# Mutations in a nanobody designed against a FeoA-like protein

The target is the ferrous iron transporter FeoA-like domain-containing protein from Tissierellia.

Target sequence: MNLALVPLNEDFEIIKIKSIKDDAQKKLLNNMGFVEGALVSVVSESHGNLIVKIKGSRVAIGKDIAMRIMVNHI

Starting nanobody, numbered sequentially along the chain: QLQLVESGGGLVQAGGSLRLSCTASGRTYWMGWFRQGPGKEREFVALISESGGITYYADSVKGRFTISRDNAKNTLYLQMNSLKSEDTAVYYCAASDIDNPRIIPLPYWGKGTRVTVSS

This is the structural model for those sequences.
């Protein structure tokens, strides 16, 4: 499943990040810890933006980006 | 390095209003408000772009709260109207260190200001 569809306040493991054509976006996600094996949770959603918790940090990301982040329930 | 200091919290009756402020020690880009109620996770309240032209609100506060900023003073505001007991929380200011509309890291946080809404 992808990160845009997960229930709130539950931990998921990133298994794959689908192709992101914008190299700046890809690098920024990687730098914030969006990598395979990382734990992530969605703590809120508003107007096509998700507030995501990753590596102890909060990041607001668009739904279109969250749909490219494949996760498994742990 | 970047420091955020919230103020304006206090005790207010239900139906009342408060304005929160958050002063940043340097340049910020996206800024926002979050809150943590008793025994709850920290939740999103509102987010504003550097120019002030784009705002987002949690559904629970839309129509009652207004986020704004004054970049000349490096200050973020939250005008809270029609307060409810459910709005009781510690309110935190958060800021991004980059200007990106799609990916908004929030690495900087204040220590919070407490708002108590009595019924």

All structures and binding effects described here come from computation rather than measurement.

## Step 1. Arg102→Gln + Ile103→Val

If Arg102→Gln + Ile103→Val is engineered into the starting nanobody, the target is predicted to find it a tighter partner. Binder Arg102 lies against target Asp64 and forms a salt bridge with it. Gln102 gives this up and rests against target Gln25 and Ile65, keeping the backbone hydrogen bond to Gly62.

The smaller Val103 retains isoleucine's contacts with target Leu28 and Leu29, loses Gln25, Met32 and Ile61, and gains Ile65. Binder Asn100 also comes to lie on target Leu28. The shorter side chains may seat the loop better against the target's helices, although neither mutation can be credited alone. The double mutant becomes the parent sequence.

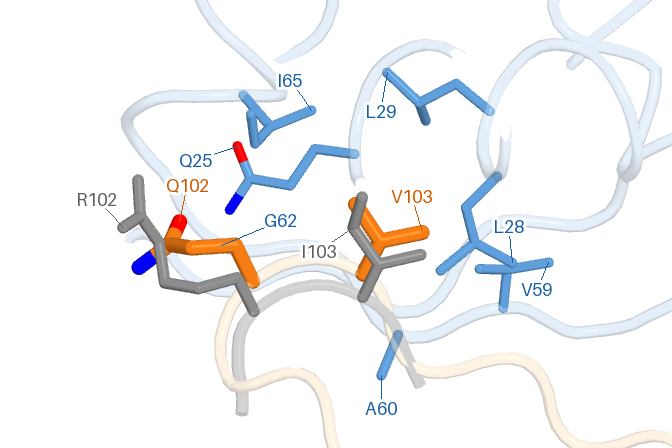
Arg102→Gln + Ile103→Val, with old side chains in gray, new ones in orange, and target residues including Gln25, Leu28, Leu29 and Ile65 in blue. The close-ups each come from a single predicted structure, whose polar contacts are dashed; the discussion ignores those that don't recur across predictions.

## Step 2. Val103→Gly

The short version for Val103→Gly: likely much worse binding than the parent sequence. Valine sits among target Leu28, Leu29 and Ile65, whereas the glycine variant cannot be placed reliably. Removing the side chain probably leaves this hydrophobic patch unfilled and loosens the loop. Val103 stays.

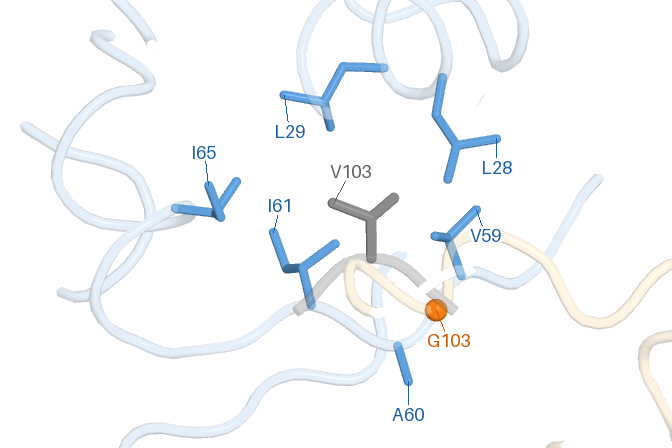
Val103→Gly laid onto the parent pose, near target Leu28, Leu29 and Ile65.

## Step 3. Asn100→Ile + Ile104→Leu

Swap in Asn100→Ile + Ile104→Leu and the nanobody is predicted to end up a far weaker binder. In the parent, Asn100 touches target Leu28, while Ile104 both lies against target Ala60 and hydrogen-bonds to its backbone. The variant has no dependable bound structure. Isoleucine's β-branching may suit this strand-like pairing better than leucine does, but the two mutations cannot be separated. Neither is kept.

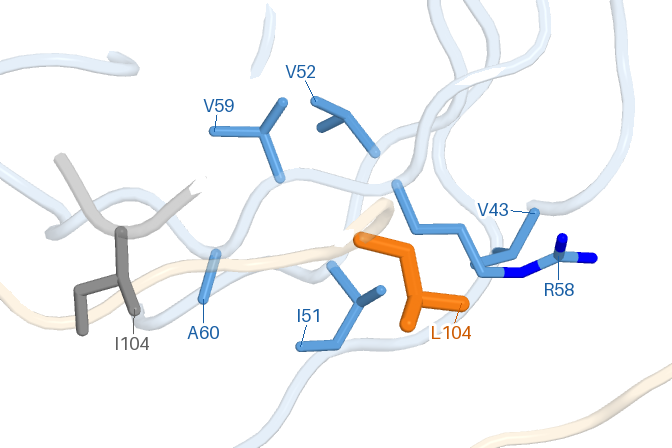
Ile104→Leu laid onto the parent pose, near target Ile51, Val59 and Ala60.

## Step 4. Asn100→Met + Pro105→Trp

With Asn100→Met + Pro105→Trp built in, the target is expected to find the nanobody a much looser partner. Binder Asn100 and Pro105 both meet target Leu28, and the proline also covers target Met32. No convincing complex emerges after the change. Trading a compact, rigid proline for a large indole could distort the loop, though methionine may also contribute. The parent sequence stands.

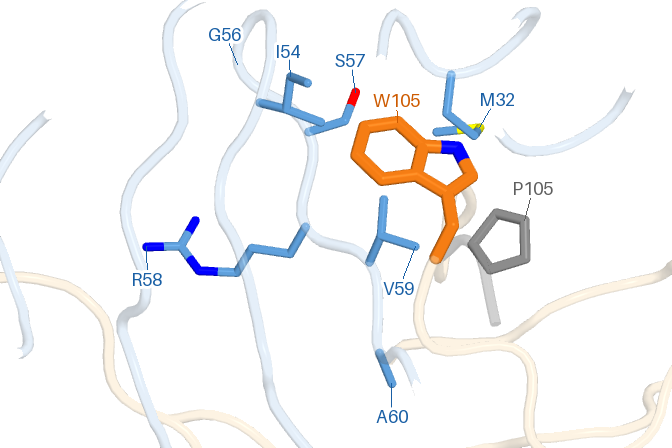
Pro105→Trp superimposed on the parent pose, near target Met32, Arg58 and Val59.

## Step 5. Gln102→Leu + Val103→Gly

For Gln102→Leu + Val103→Gly, the prediction in brief is much worse binding. Together the parent residues cover target Gln25, Leu28, Leu29 and Ile65, and Gln102 bonds to the backbone of target Gly62. The variant's placement is uncertain. Glycine alone is similarly damaging in step 2, so this shows only that leucine does not rescue it. Both are discarded.

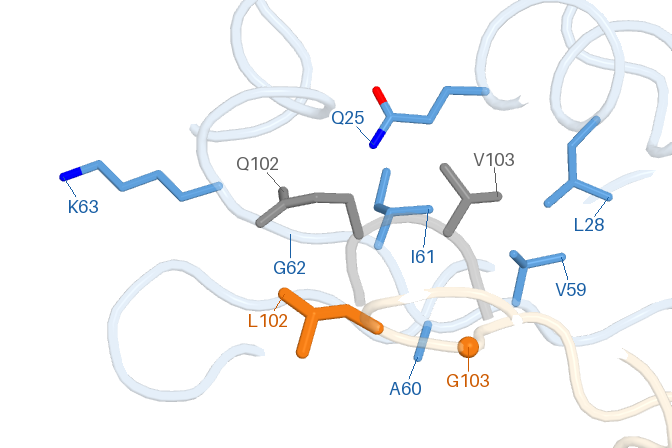
Gln102→Leu + Val103→Gly laid onto the parent pose, near target Gln25, Leu28 and Gly62.

## Step 6. Asn100→Phe

Swapping in Asn100→Phe leaves a far weaker predicted binder. Asparagine rests on target Leu28, a seemingly suitable neighbor for an aromatic ring, yet the phenylalanine variant finds no reliable pose. Asparagine may therefore supply something other than nonpolar surface, perhaps a particular loop geometry. It is retained.

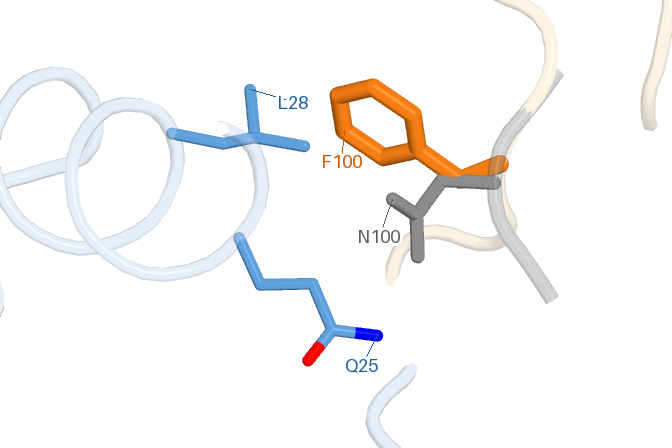
Asn100→Phe overlaid on the parent pose, beside target Gln25 and Leu28.

## Step 7. Leu106→Trp

If Leu106→Trp is introduced, the target is predicted to find a much looser partner. Binder Leu106 pairs with target Arg58 through a backbone hydrogen bond, and no trustworthy contacts can be assigned to the tryptophan. That bond needs no particular side chain, so the bulky ring may instead hinder the backbones from aligning. Leucine stays.

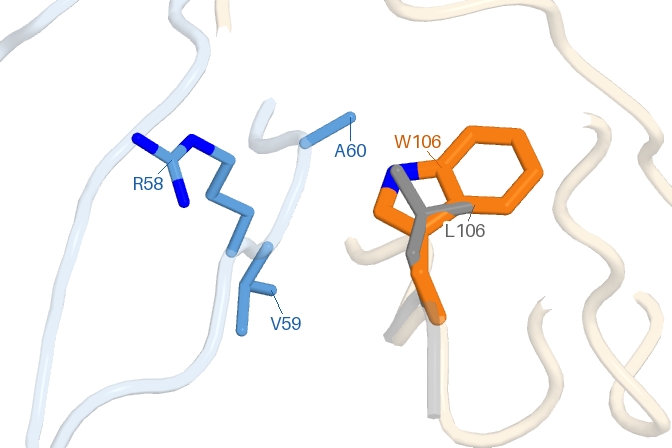
Leu106→Trp with target Arg58, Val59 and Ala60.

## Step 8. Tyr56→Thr + Ile104→Phe

The short version for Tyr56→Thr + Ile104→Phe: much worse expected binding. Binder Tyr56 leans on target Asn49, and binder Ile104 pairs with target Ala60. The variant lacks a well-defined binding mode. As in step 3, position 104 loses its β-branched residue, but a second mutation again obscures the cause. Neither change carries forward.

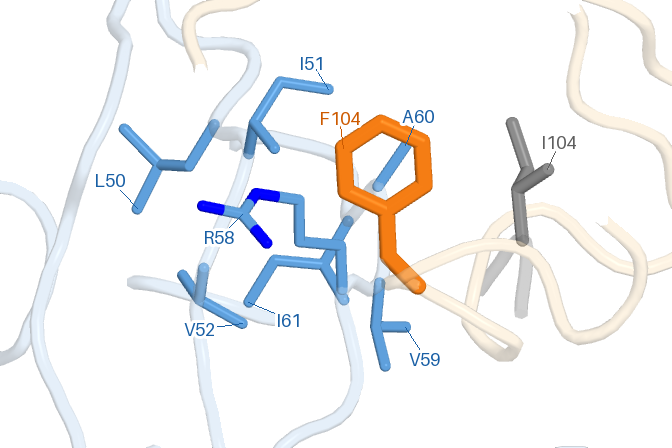
Ile104→Phe laid onto the parent pose, near target Ile51, Val59 and Ala60.

## Step 9. Gln102→Phe

Swap in Gln102→Phe and the modelled binder ends up far weaker. Glutamine fits against target Gln25 and Ile65 while its backbone bonds to Gly62. With phenylalanine, the complex cannot be modelled with confidence. This partly polar site may prefer a slim, neutral amide to a hydrophobic side chain. Gln102 remains.

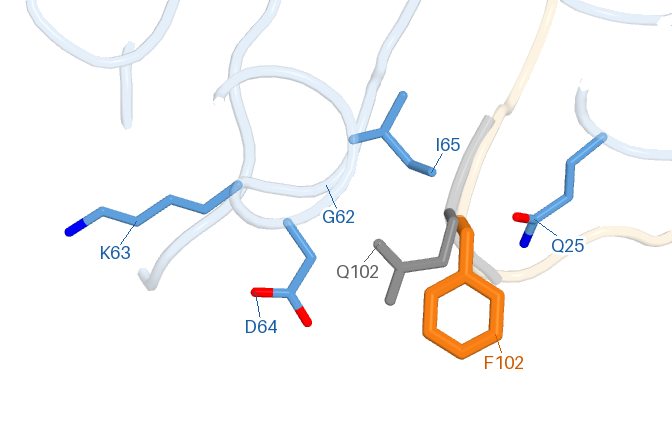
Gln102→Phe with target Gln25, Gly62, Asp64 and Ile65.

## Step 10. Asn100→Gly

Once Asn100→Gly is engineered in, the target is expected to find the nanobody a far looser partner. The side chain that meets target Leu28 is gone, and no reliable pose remains. Since glycine and phenylalanine each fare badly alone, excess bulk cannot be the whole explanation, and asparagine plausibly helps shape the loop. The parent sequence is unchanged.

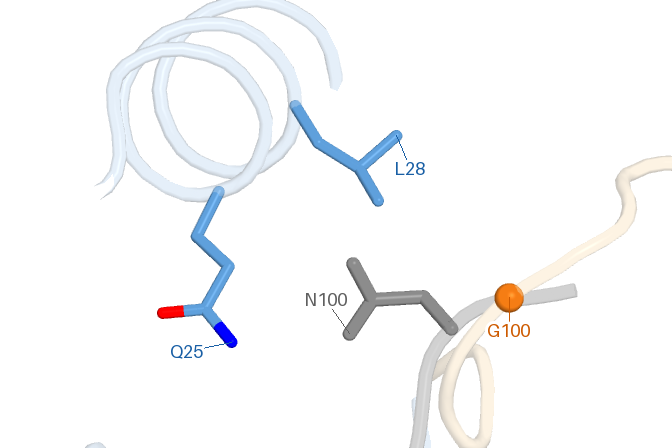
Asn100→Gly superimposed on the parent pose, beside target Gln25 and Leu28.

## Step 11. Tyr56→Arg

For Tyr56→Arg, the prediction in brief is much better binding. Tyrosine lies against target Asn49, whereas arginine only grazes it. Elsewhere, binder Gln102 gains a hydrogen bond to the backbone of target Asp64. The contacts at position 56 do not explain so large a gain, which may arise indirectly from a small change in how the nanobody sits. Arg56 joins Gln102 and Val103 in the parent sequence.

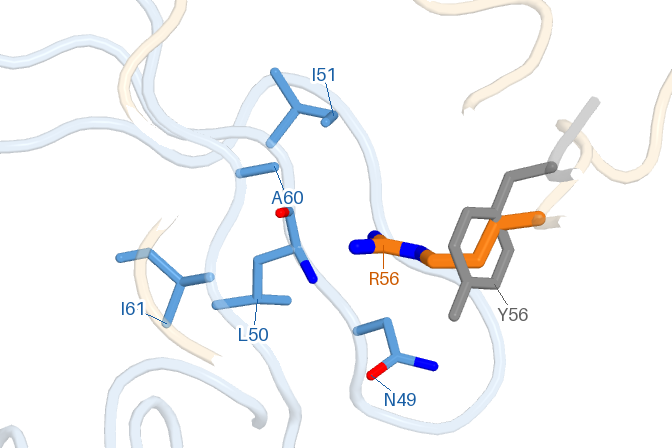
Tyr56→Arg with target Asn49, Leu50 and Ile51.

## Step 12. Pro101→Tyr

Swapping in Pro101→Tyr gives a weaker predicted binder than the new parent. Proline only brushes target Gln25, and tyrosine makes no consistent contact with the target. The hydrogen bond from binder Gln102 to target Asp64 also disappears, suggesting that the proline's rigidity helps position its neighbor. Pro101 is kept.

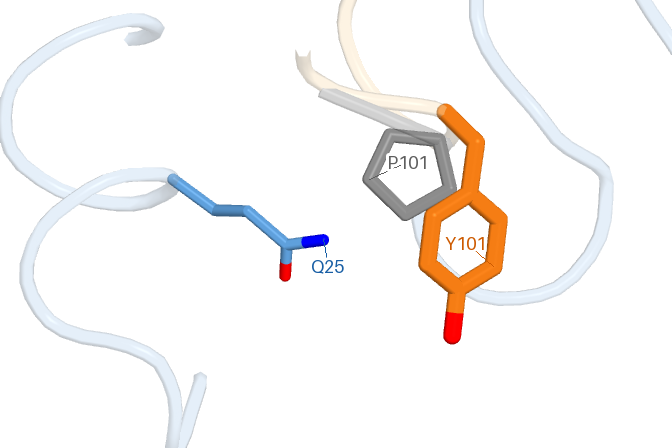
Pro101→Tyr with target Gln25.

## Step 13. Val103→Trp + Leu106→Tyr

If Val103→Trp + Leu106→Tyr is built in, the target is predicted to find a much looser partner. Val103 now nestles among target Gln25, Leu28, Leu29 and Ile65, while binder Leu106 bonds to the backbone of target Arg58. The variant has no credible placement. Tryptophan may overfill the valine site, and tyrosine may repeat the difficulty of step 7, but neither effect is isolated. Both are dropped.

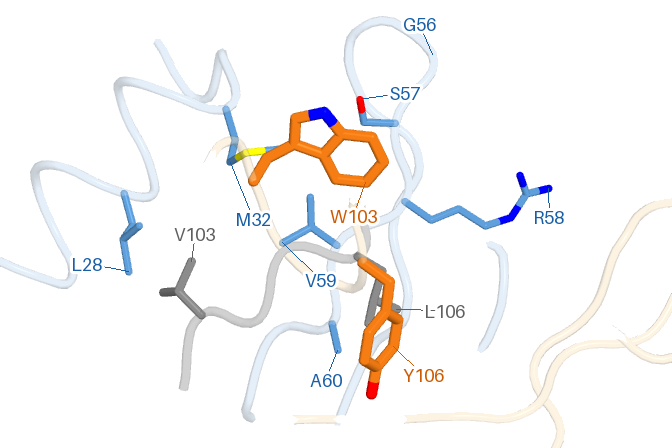
Val103→Trp + Leu106→Tyr laid onto the parent pose, near target Leu28, Met32 and Arg58.

## Step 14. Gln102→Leu

The short version for Gln102→Leu: much worse predicted binding. Glutamine touches target Gln25, Gly62 and Ile65 and hydrogen-bonds to the backbones of Gly62 and Asp64. The leucine variant adopts a different pose, in which Leu102 lies on target Met32 and pairs its backbone with target Ala60. Losing the polar amide may remove an anchor that holds the loop in register. The mutation is not kept.

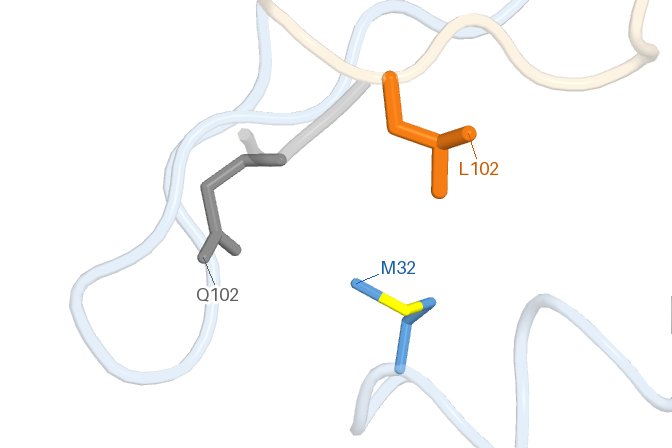
Gln102→Leu beside target Met32, with the parent binder laid onto the new pose.

## Step 15. Asn100→Phe + Pro101→Asn

Swap in Asn100→Phe + Pro101→Asn and the nanobody is expected to end up a far weaker binder. The original residues rest on target Leu28 and skim target Gln25, respectively, while their replacements cannot be located confidently. Phenylalanine alone is damaging in step 6, and losing the proline may further disturb the loop. The parent sequence stands.

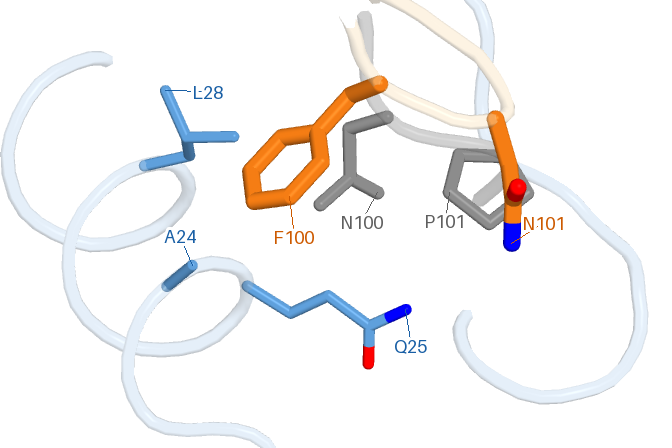
Asn100→Phe + Pro101→Asn overlaid on the parent pose, near target Ala24, Gln25 and Leu28.

## Step 16. Gln102→Phe

If Gln102→Phe is engineered into the parent that now carries Arg56, the target is predicted to find it a much looser partner. Glutamine's contacts with target Gln25, Gly62, Asp64 and Ile65 give way to an unresolved pose. Arg56 thus does not offset the loss seen in step 9, consistent with a preference for the amide at position 102. Glutamine is retained.

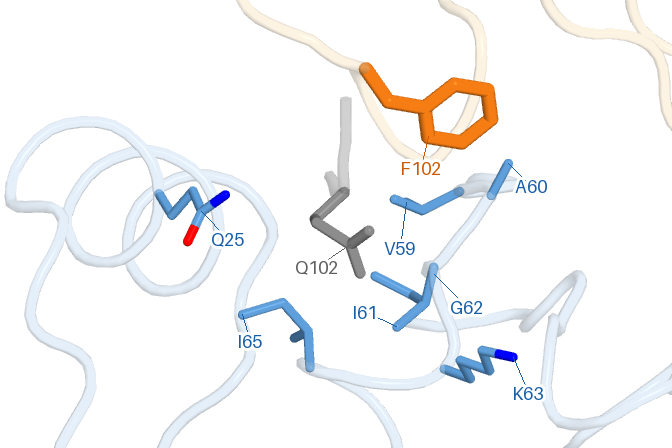
Gln102→Phe laid onto the parent pose, near target Gln25, Gly62 and Ile65.

## Final design

The best design is that of step 11, which carries Tyr56→Arg + Arg102→Gln + Ile103→Val. It is predicted to bind far better than the starting nanobody, and its interface is modelled with confidence.

Final sequence: QLQLVESGGGLVQAGGSLRLSCTASGRTYWMGWFRQGPGKEREFVALISESGGITRYADSVKGRFTISRDNAKNTLYLQMNSLKSEDTAVYYCAASDIDNPQVIPLPYWGKGTRVTVSS

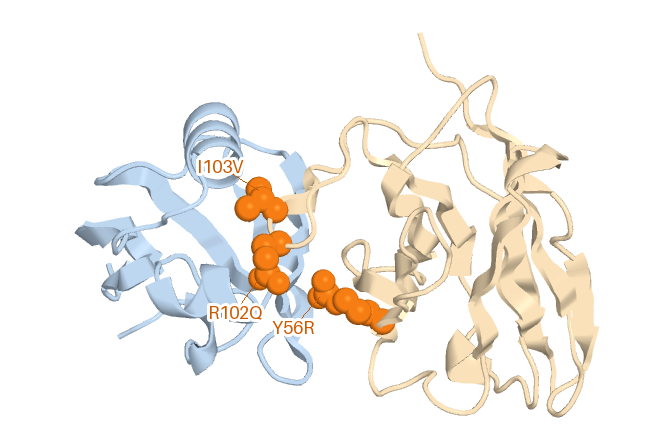
The whole final complex, with the target in pale blue, the binder in pale orange, and side chains that differ from the start as orange spheres.

## What the target wants from a binder

The predictions favor a loop that runs along the target's strand, with binder positions 102, 104 and 106 making backbone hydrogen bonds to target Gly62, Ala60 and Arg58. Binder Ile98, Asn100, Val103 and Pro105 cover the helical patch of target Leu28, Leu29 and Met32. Outside the loop, binder Phe34, Phe44 and Trp109 supply aromatic surface around target Ile51 and Arg58, binder Glu41 forms a salt bridge with target Lys53, and binder Asp59 hydrogen-bonds to target Ser46, although no step tests these outer positions.

Among the side chains tried, the predictions favor neutral amides at 100 and 102, proline at 101, compact hydrophobic valine at 103, leucine at 106, and arginine at 56 despite its scant direct contact. Ile104 and Pro105 also seem worth keeping, but that evidence comes only from paired mutations. The predictions argue against glycine at 100 or 103, hydrophobic replacements at 102, and large aromatic residues along this loop.